The target was a DUF4402 domain-containing protein from a marine sediment metagenome: MSDKRELGERPSFPVASTAFAQLSFPNGATGATLIDTATLNINGVIEQIEIEISTFTDGAKTMTINIASAQNANLFNEGSLADATTHLKQALSFKNSADADFNPALVDGALTLTGTISGDPGASGGTVDVTIFYR

The starting binder was this nanobody, numbered sequentially along its chain: QVQLVETGGGLVQAGGSLRLSCAASGNIFSIFIMGWFRQAPGKQRELVAAILDVGYPIYADSVKGRFTISRDNTKGSVYLQMNSLKPEDTAVYYCAATTERVHTHYFDYWGRGTQVTVSS

The two are predicted to dock like this:
């Protein structure tokens, strides 16, 4: 448990843990294809979120990405994220300023990741890859 | 199984307000997302708003700032407060729900719809 570390204590370098989920927005015959969700399990402080959005061939799309827990529906919420781009969002532990992407969140358990696309995904469809770095 | 019943539609003048209600029955505690879709004659059905069991709401761009979705998980009910209504909001409004929690691409359960008509 919290007793002690065994022999072979790790180096002093901090190593972030990662959690990954992929959202899918297939060629939509229905309006419901504008939303996809996934579950992420995290125990620690979220420090960075990487959001990779594929190219949607029927014109540029934007994405809204939300991360919620049972207690806080807006641990992270970013809209107007352009497709065909990797977006890096970094927590600022110093203070909340105009330059902060989000505040660090201590989480322990399941989070709901939600993606909402601005319009019909089109014939190609596309994906959103979300990687969360936490300690 | 889940059944959905909408109420609250009607005729209203532009600039007015309406509140739609949807009551779920059956296995209501398995419902993950509830929401509202609308379909005008000759148009494709479109998402208006949805809300997750954790309370995160989703809105179509055309209704942001004017419509508010809310949900009562213990009653299995979802509500849509529609303010500043415009003639283009005229449509049949459908309550929808899904129990799927992984790759939630479509809604499994649908109500019969309620007509909203906004006159100029």
């Amino acid at each position: 448990m919290s007793d002690k570390r065994e022999l072979g204590e790790r180096p002093s370098f901090p190593v972030a843990s990662t959690a990954f989920a992929q959202l899918s927005f297939p060629n939509g015959a229905t309006g419901a294809t504008l939303i996809d969700t996934a579950t992420l399990n995290i125990n620690g402080v979220i420090e960075q979120i990487e959001i990779e959005i594929s190219t949607f061939t029927d014109g540029a799309k934007t994405m809204t990405i939300n991360i919620a827990s049972a207690q806080n529906a807006n641990l992270f919420n970013e809209g107007s994220l352009a497709d065909a781009t990797t977006h890096l969002k970094q927590a600022l532990s110093f203070k909340n300023s105009a330059d902060a992407d989000f505040n660090p969140a201590l989480v322990d358990g399941a989070l709901t990741l939600t993606g909402t696309i601005s319009g019909d995904p089109g014939a190609s469809g596309g994906t959103v890859d979300v990687t969360i770095f936490y300690r | 199984q889940v059944q959905l019943v909408e109420t609250g539609g009607g005729l209203v003048q532009a600039g007015g307000s309406l509140r739609l209600s949807c009551a779920a029955s059956g296995n209501i505690f398995s419902i993950f997302i509830m929401g509202w879709f609308r379909q005008a004659p000759g148009k494709q059905r479109e998402l208006v708003a949805a809300i997750l069991d954790v309370g995160y709401p989703i809105y179509a761009d055309s209704v942001k700032g004017r419509f508010t979705i809310s949900r009562d998980n213990t009653k299995g009910s979802v509500y849509l407060q529609m303010n500043s209504l415009k003639p283009e909001d005229t449509a049949v409004y459908y309550c929808a729900a899904t129990t799927e929690r992984v790759h939630t691409h479509y809604f499994d359960y649908w109500g019969r719809g309620t007509q909203v008509t906004v006159s100029s």

All the structures and binding outcomes here were predicted by computation, and none has been measured.

In the first trial, the binder substitutions Y56→F and V102→N compromised predicted affinity. In CDR2, F56 still lay against target N66 and T114, but it lacked the hydroxyl that had hydrogen-bonded to N77, and binder V54 lost contact with target S69. In CDR3, N102 gained a hydrogen bond to the backbone of target T39, and the backbone of binder R101 gained one to target T37. The losses may have outweighed the gains, though neither substitution was tested alone. The starting design remained the reference, the best so far and the basis for the next trial.

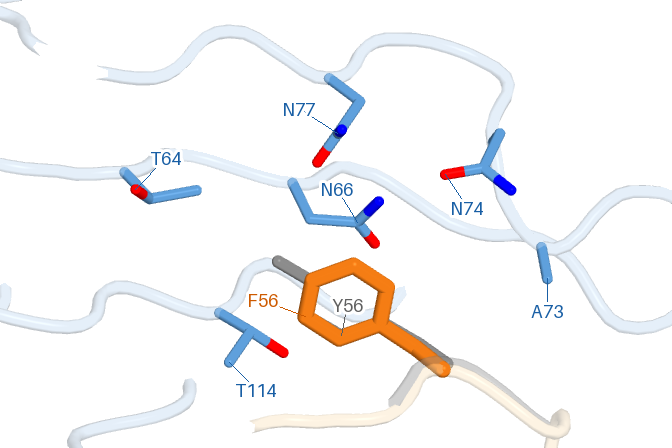
Y56→F near target N66, N77 and T114, with the old side chain gray, the new one orange and target residues blue. Only one of the repeated predictions is pictured each time, with dashes for its possible hydrogen bonds; the description keeps to bonds found in a majority of the models.

With V102→L and Y106→E, the complex was predicted to be more stable, and both were carried into a new reference. Neither CDR3 side chain explained why: position 102 still had no steady partner, and 106 still only grazed target A32. The backbone of binder R101 did gain a hydrogen bond to target T37, so the loop may have settled differently.

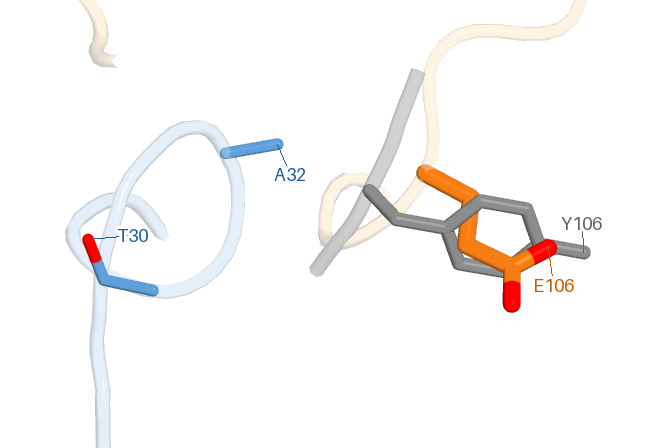
Y106→E beside target T30 and A32.

The variant carrying L52→F and Y56→N was modelled as binding far less tightly than the reference. Binder L52 had just brushed target T112 and T114, while Y56 had rested on target N66 and T114, its bond to N77 already absent from this reference. The variant could not be placed reliably on the target. Crowding at 52 or loss of the ring at 56 could each have been responsible, and the pair was dropped.

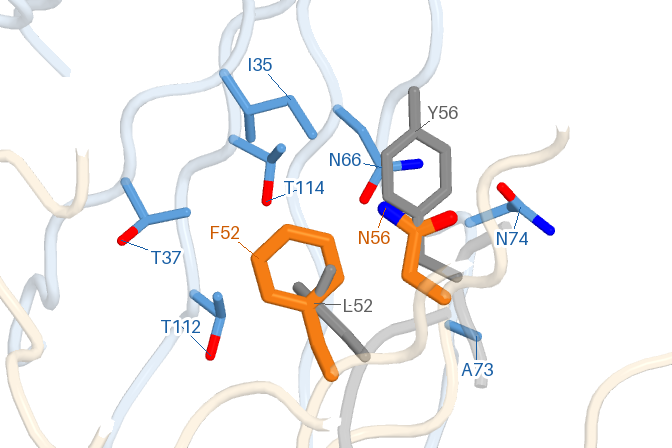
Y56→N and L52→F near target N66, T112 and T114.

The V54→N variant bound worse in the prediction and was set aside. This CDR2 valine had nestled against target A68 and S69, whereas asparagine made only glancing contact with A68, A73 and T112. A polar amide probably paid for shedding water there without earning a hydrogen bond in return.

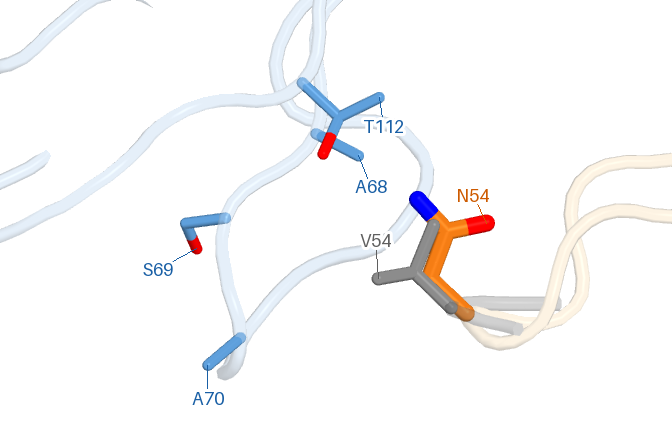
V54→N beside target A68, S69, A70 and T112.

Next came Y56→H with F107→G, and the binder was expected to engage the target far less readily. Binder Y56 had covered target N66 and T114, and F107 in CDR3 had covered target A32. No dependable binding arrangement emerged afterward. Shrinking one ring and deleting another plausibly weakened two separate patches at once, and the reference stood.

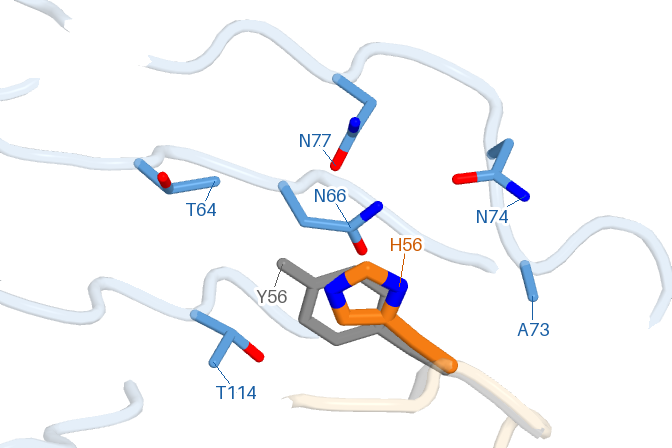
Y56→H laid onto the reference pose, near target N66, N77 and T114.

The V54→I and Y56→P substitutions severely compromised predicted affinity and were not kept. The original CDR2 pair had spanned target A68, S69, N66 and T114, but the variant's position was too uncertain to assign contacts. Isoleucine added only one carbon, while proline removed the aromatic ring and constrained the backbone. That made proline the likelier culprit, on chemical grounds alone.

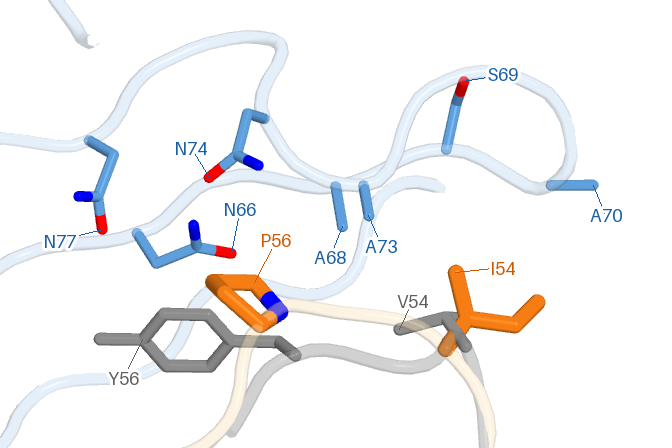
Y56→P and V54→I near target N66, A68 and S69.

Given L52→Y alone, the complex was computed to be far less stable. The binder's leucine had made only slight contact with target T112 and T114, yet tyrosine left the model without a credible fit. Light contact need not mean spare room, and a large ring probably could not be accommodated. That would also fit the earlier result involving L52→F. Leucine stayed.

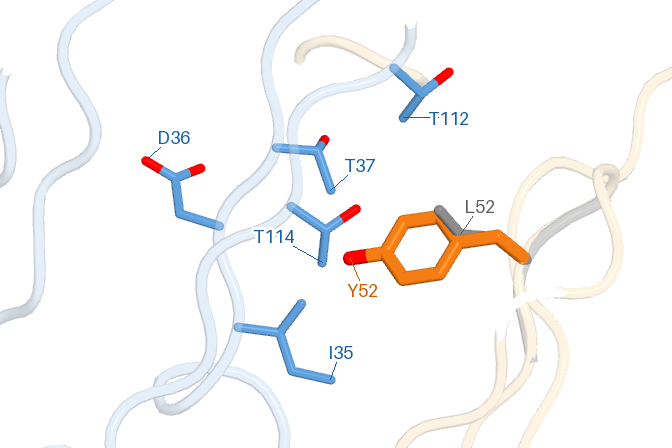
L52→Y laid onto the reference pose, near target I35, T37, T112 and T114.

The F32→Y variant was predicted to bind about as well as the reference. In CDR1, phenylalanine had leaned on target T37 and T112. Tyrosine kept the T37 contact and added a hydrogen bond to it, but gave up T112, and binder R101 lost its backbone bond to target T37. It looked like an even trade, and F32 was retained.

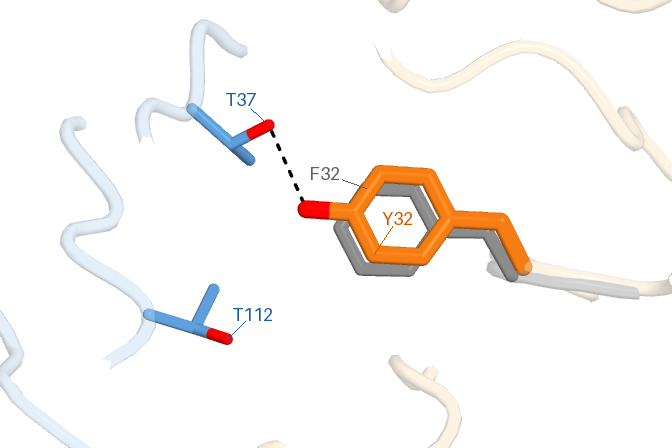
F32→Y beside target T37 and T112.

With Y56→Q and E106→W, the modelled complex held together far less tightly than the reference, which stayed in place. Binder Y56 had sat on target N66 and T114, and E106 had scarcely reached target A32; the replacements had no trustworthy placement. Glutamine could offer hydrogen bonds but no aromatic face, which may have mattered, although the bulky tryptophan could also have interfered.

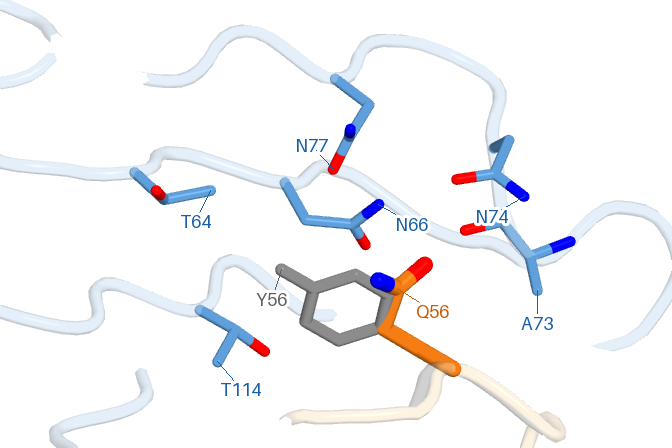
Y56→Q laid onto the reference pose, near target N66, N77 and T114.

The next trial combined F32→W and I58→K, and the binder was predicted to attach far less readily. Binder F32 had met target T37 and T112, while I58 in CDR2 had met target I35 and T116. The model found no convincing way to seat the variant. Tryptophan may have been too large, or lysine may have brought a charge against nonpolar I35. Neither was carried forward.

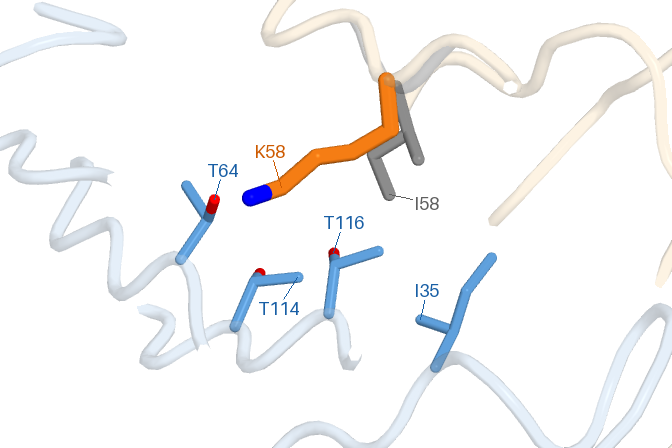
I58→K laid onto the reference pose, near target I35, T114 and T116.

Together, V54→N and E100→P sharply reduced computed affinity and were discarded. Binder V54 had touched target A68 and S69, E100 in CDR3 had lacked a steady partner, and the new complex could not be modelled with confidence. Because V54→N alone had cost less, proline apparently added to the damage, perhaps by bending CDR3. A residue can shape an interface without touching the target.

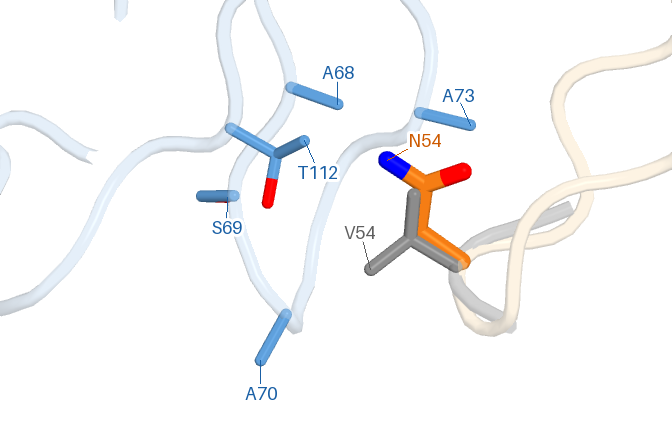
V54→N near target A68, S69, A73 and T112.

Once the binder acquired F32→S and F107→Y, the complex was expected to be far less stable, so the reference was unchanged. Binder Y107 still rested on target A32, as phenylalanine had. Serine, however, kept neither of F32's contacts with target T37 and T112, and the backbone bond from binder R101 to target T37 disappeared. This pointed toward the missing ring at 32, without clearing the tyrosine.

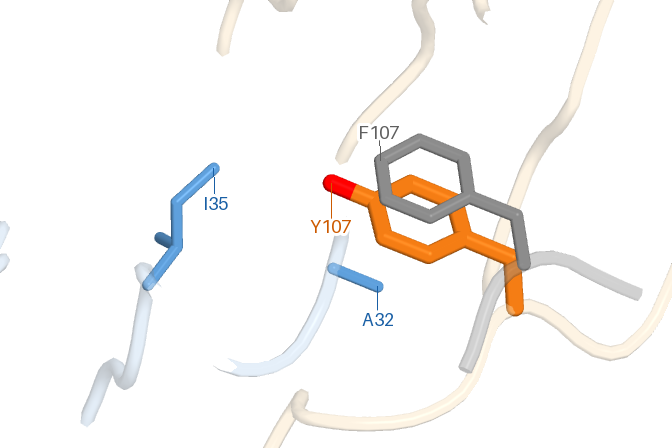
F107→Y beside target A32 and I35.

The variant with Y56→D and I58→L was computed to bind far less tightly than the reference and was dropped. The original residues had lain across target N66, T114, I35 and T116, and no reliable arrangement was found for their replacements. Aspartate put a short, charged group where a broad ring had been, while leucine kept the nonpolar character but changed the branching. The aspartate seemed the harsher change, though the trial did not separate them.

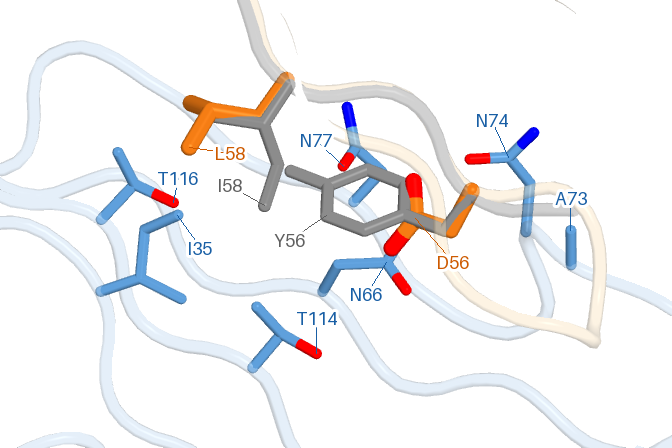
I58→L and Y56→D laid onto the reference pose, near target I35, N66, T114 and T116.

The F107→W variant was predicted to bind better, and it became the reference. Tryptophan sat against target A32, just as phenylalanine had. The gain belonged to this single substitution, although no new partner accounted for it. The larger ring may simply have covered that small nonpolar patch of helix more fully.

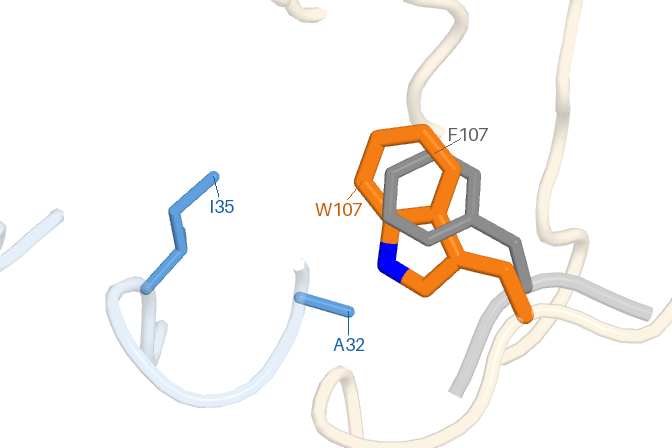
F107→W beside target A32 and I35.

Then came H105→G, and the modelled binder took to the target far less readily. This CDR3 histidine had hydrogen-bonded to the backbones of target S24 and I35 and pressed against T33 and D36. Glycine only skimmed target A32 and T33. Binder T104 also lost its packing against target T37, and a firmer contact between binder L52 and target T112 did not compensate. The histidine appeared to anchor the loop by supplying both a flat surface and polar nitrogens, and it was kept.

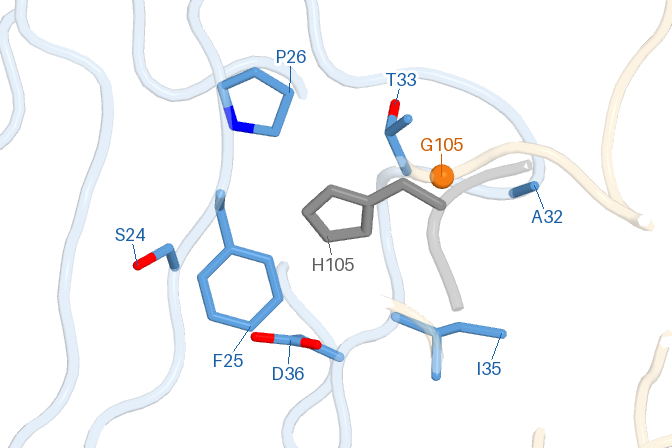
H105→G among target S24, T33, I35 and D36.

The P57→T and L102→D substitutions boosted predicted affinity, and both entered the reference. Binder position 57 had no steady target contact before or after. D102, unlike leucine, hydrogen-bonded to the backbone of target T39. The backbones of binder H103 and T104 also gained bonds to target D36, and H103 paired backbone to backbone with target T37. Aspartate may have drawn CDR3 into line with this strand. Still, N102 had reached T39 in a variant that fared worse, so that bond alone guaranteed nothing, and removing the proline may also have helped.

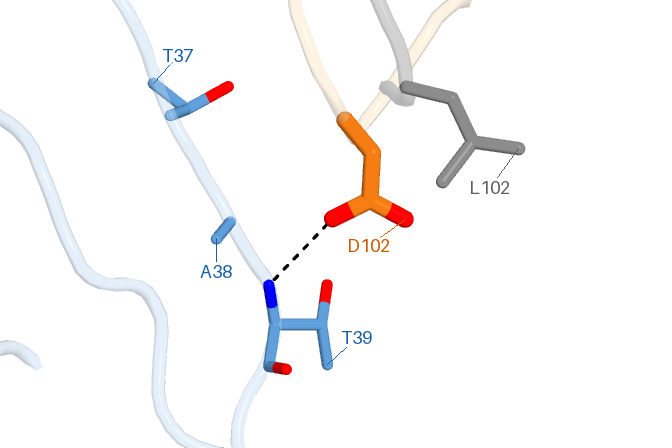
L102→D beside target T37, A38 and T39.

That design was the best overall, predicted to bind far better than the start. Its net substitutions were P57→T, V102→D, Y106→E and F107→W: QVQLVETGGGLVQAGGSLRLSCAASGNIFSIFIMGWFRQAPGKQRELVAAILDVGYTIYADSVKGRFTISRDNTKGSVYLQMNSLKPEDTAVYYCAATTERDHTHEWDYWGRGTQVTVSS

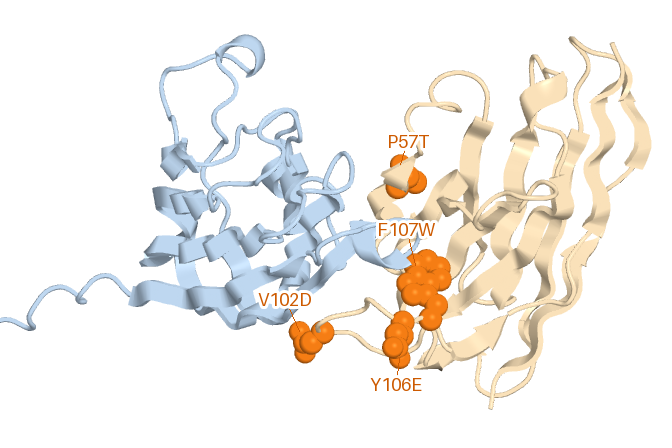
The whole final complex, with the target pale blue, the binder pale orange and the side chains that differ from the start as orange spheres.

So what did this target want from a binder? The predictions favored a CDR3 that hydrogen-bonded along the target strand at D36, T37 and T39, largely through the backbone of binder residues 101, 103 and 104, with aspartate at 102. They favored histidine at 105, reaching the backbone of target S24, and tryptophan at 107 over target A32. Binder T57 and E106 arrived in improving pairs, but their own roles stayed unresolved.

Around that loop, the predictions favored well-fitted aromatic and nonpolar side chains on the binder: phenylalanine or tyrosine at 32, leucine at 52, valine at 54, tyrosine at 56 and isoleucine at 58. Framework F37 and L47, never varied, covered target G31, A32 and I35. The clearest things to avoid were a large ring at 52, asparagine at 54 and glycine at 105. Every variant that replaced binder Y56 or I58 also fared worse, though always with a second substitution alongside.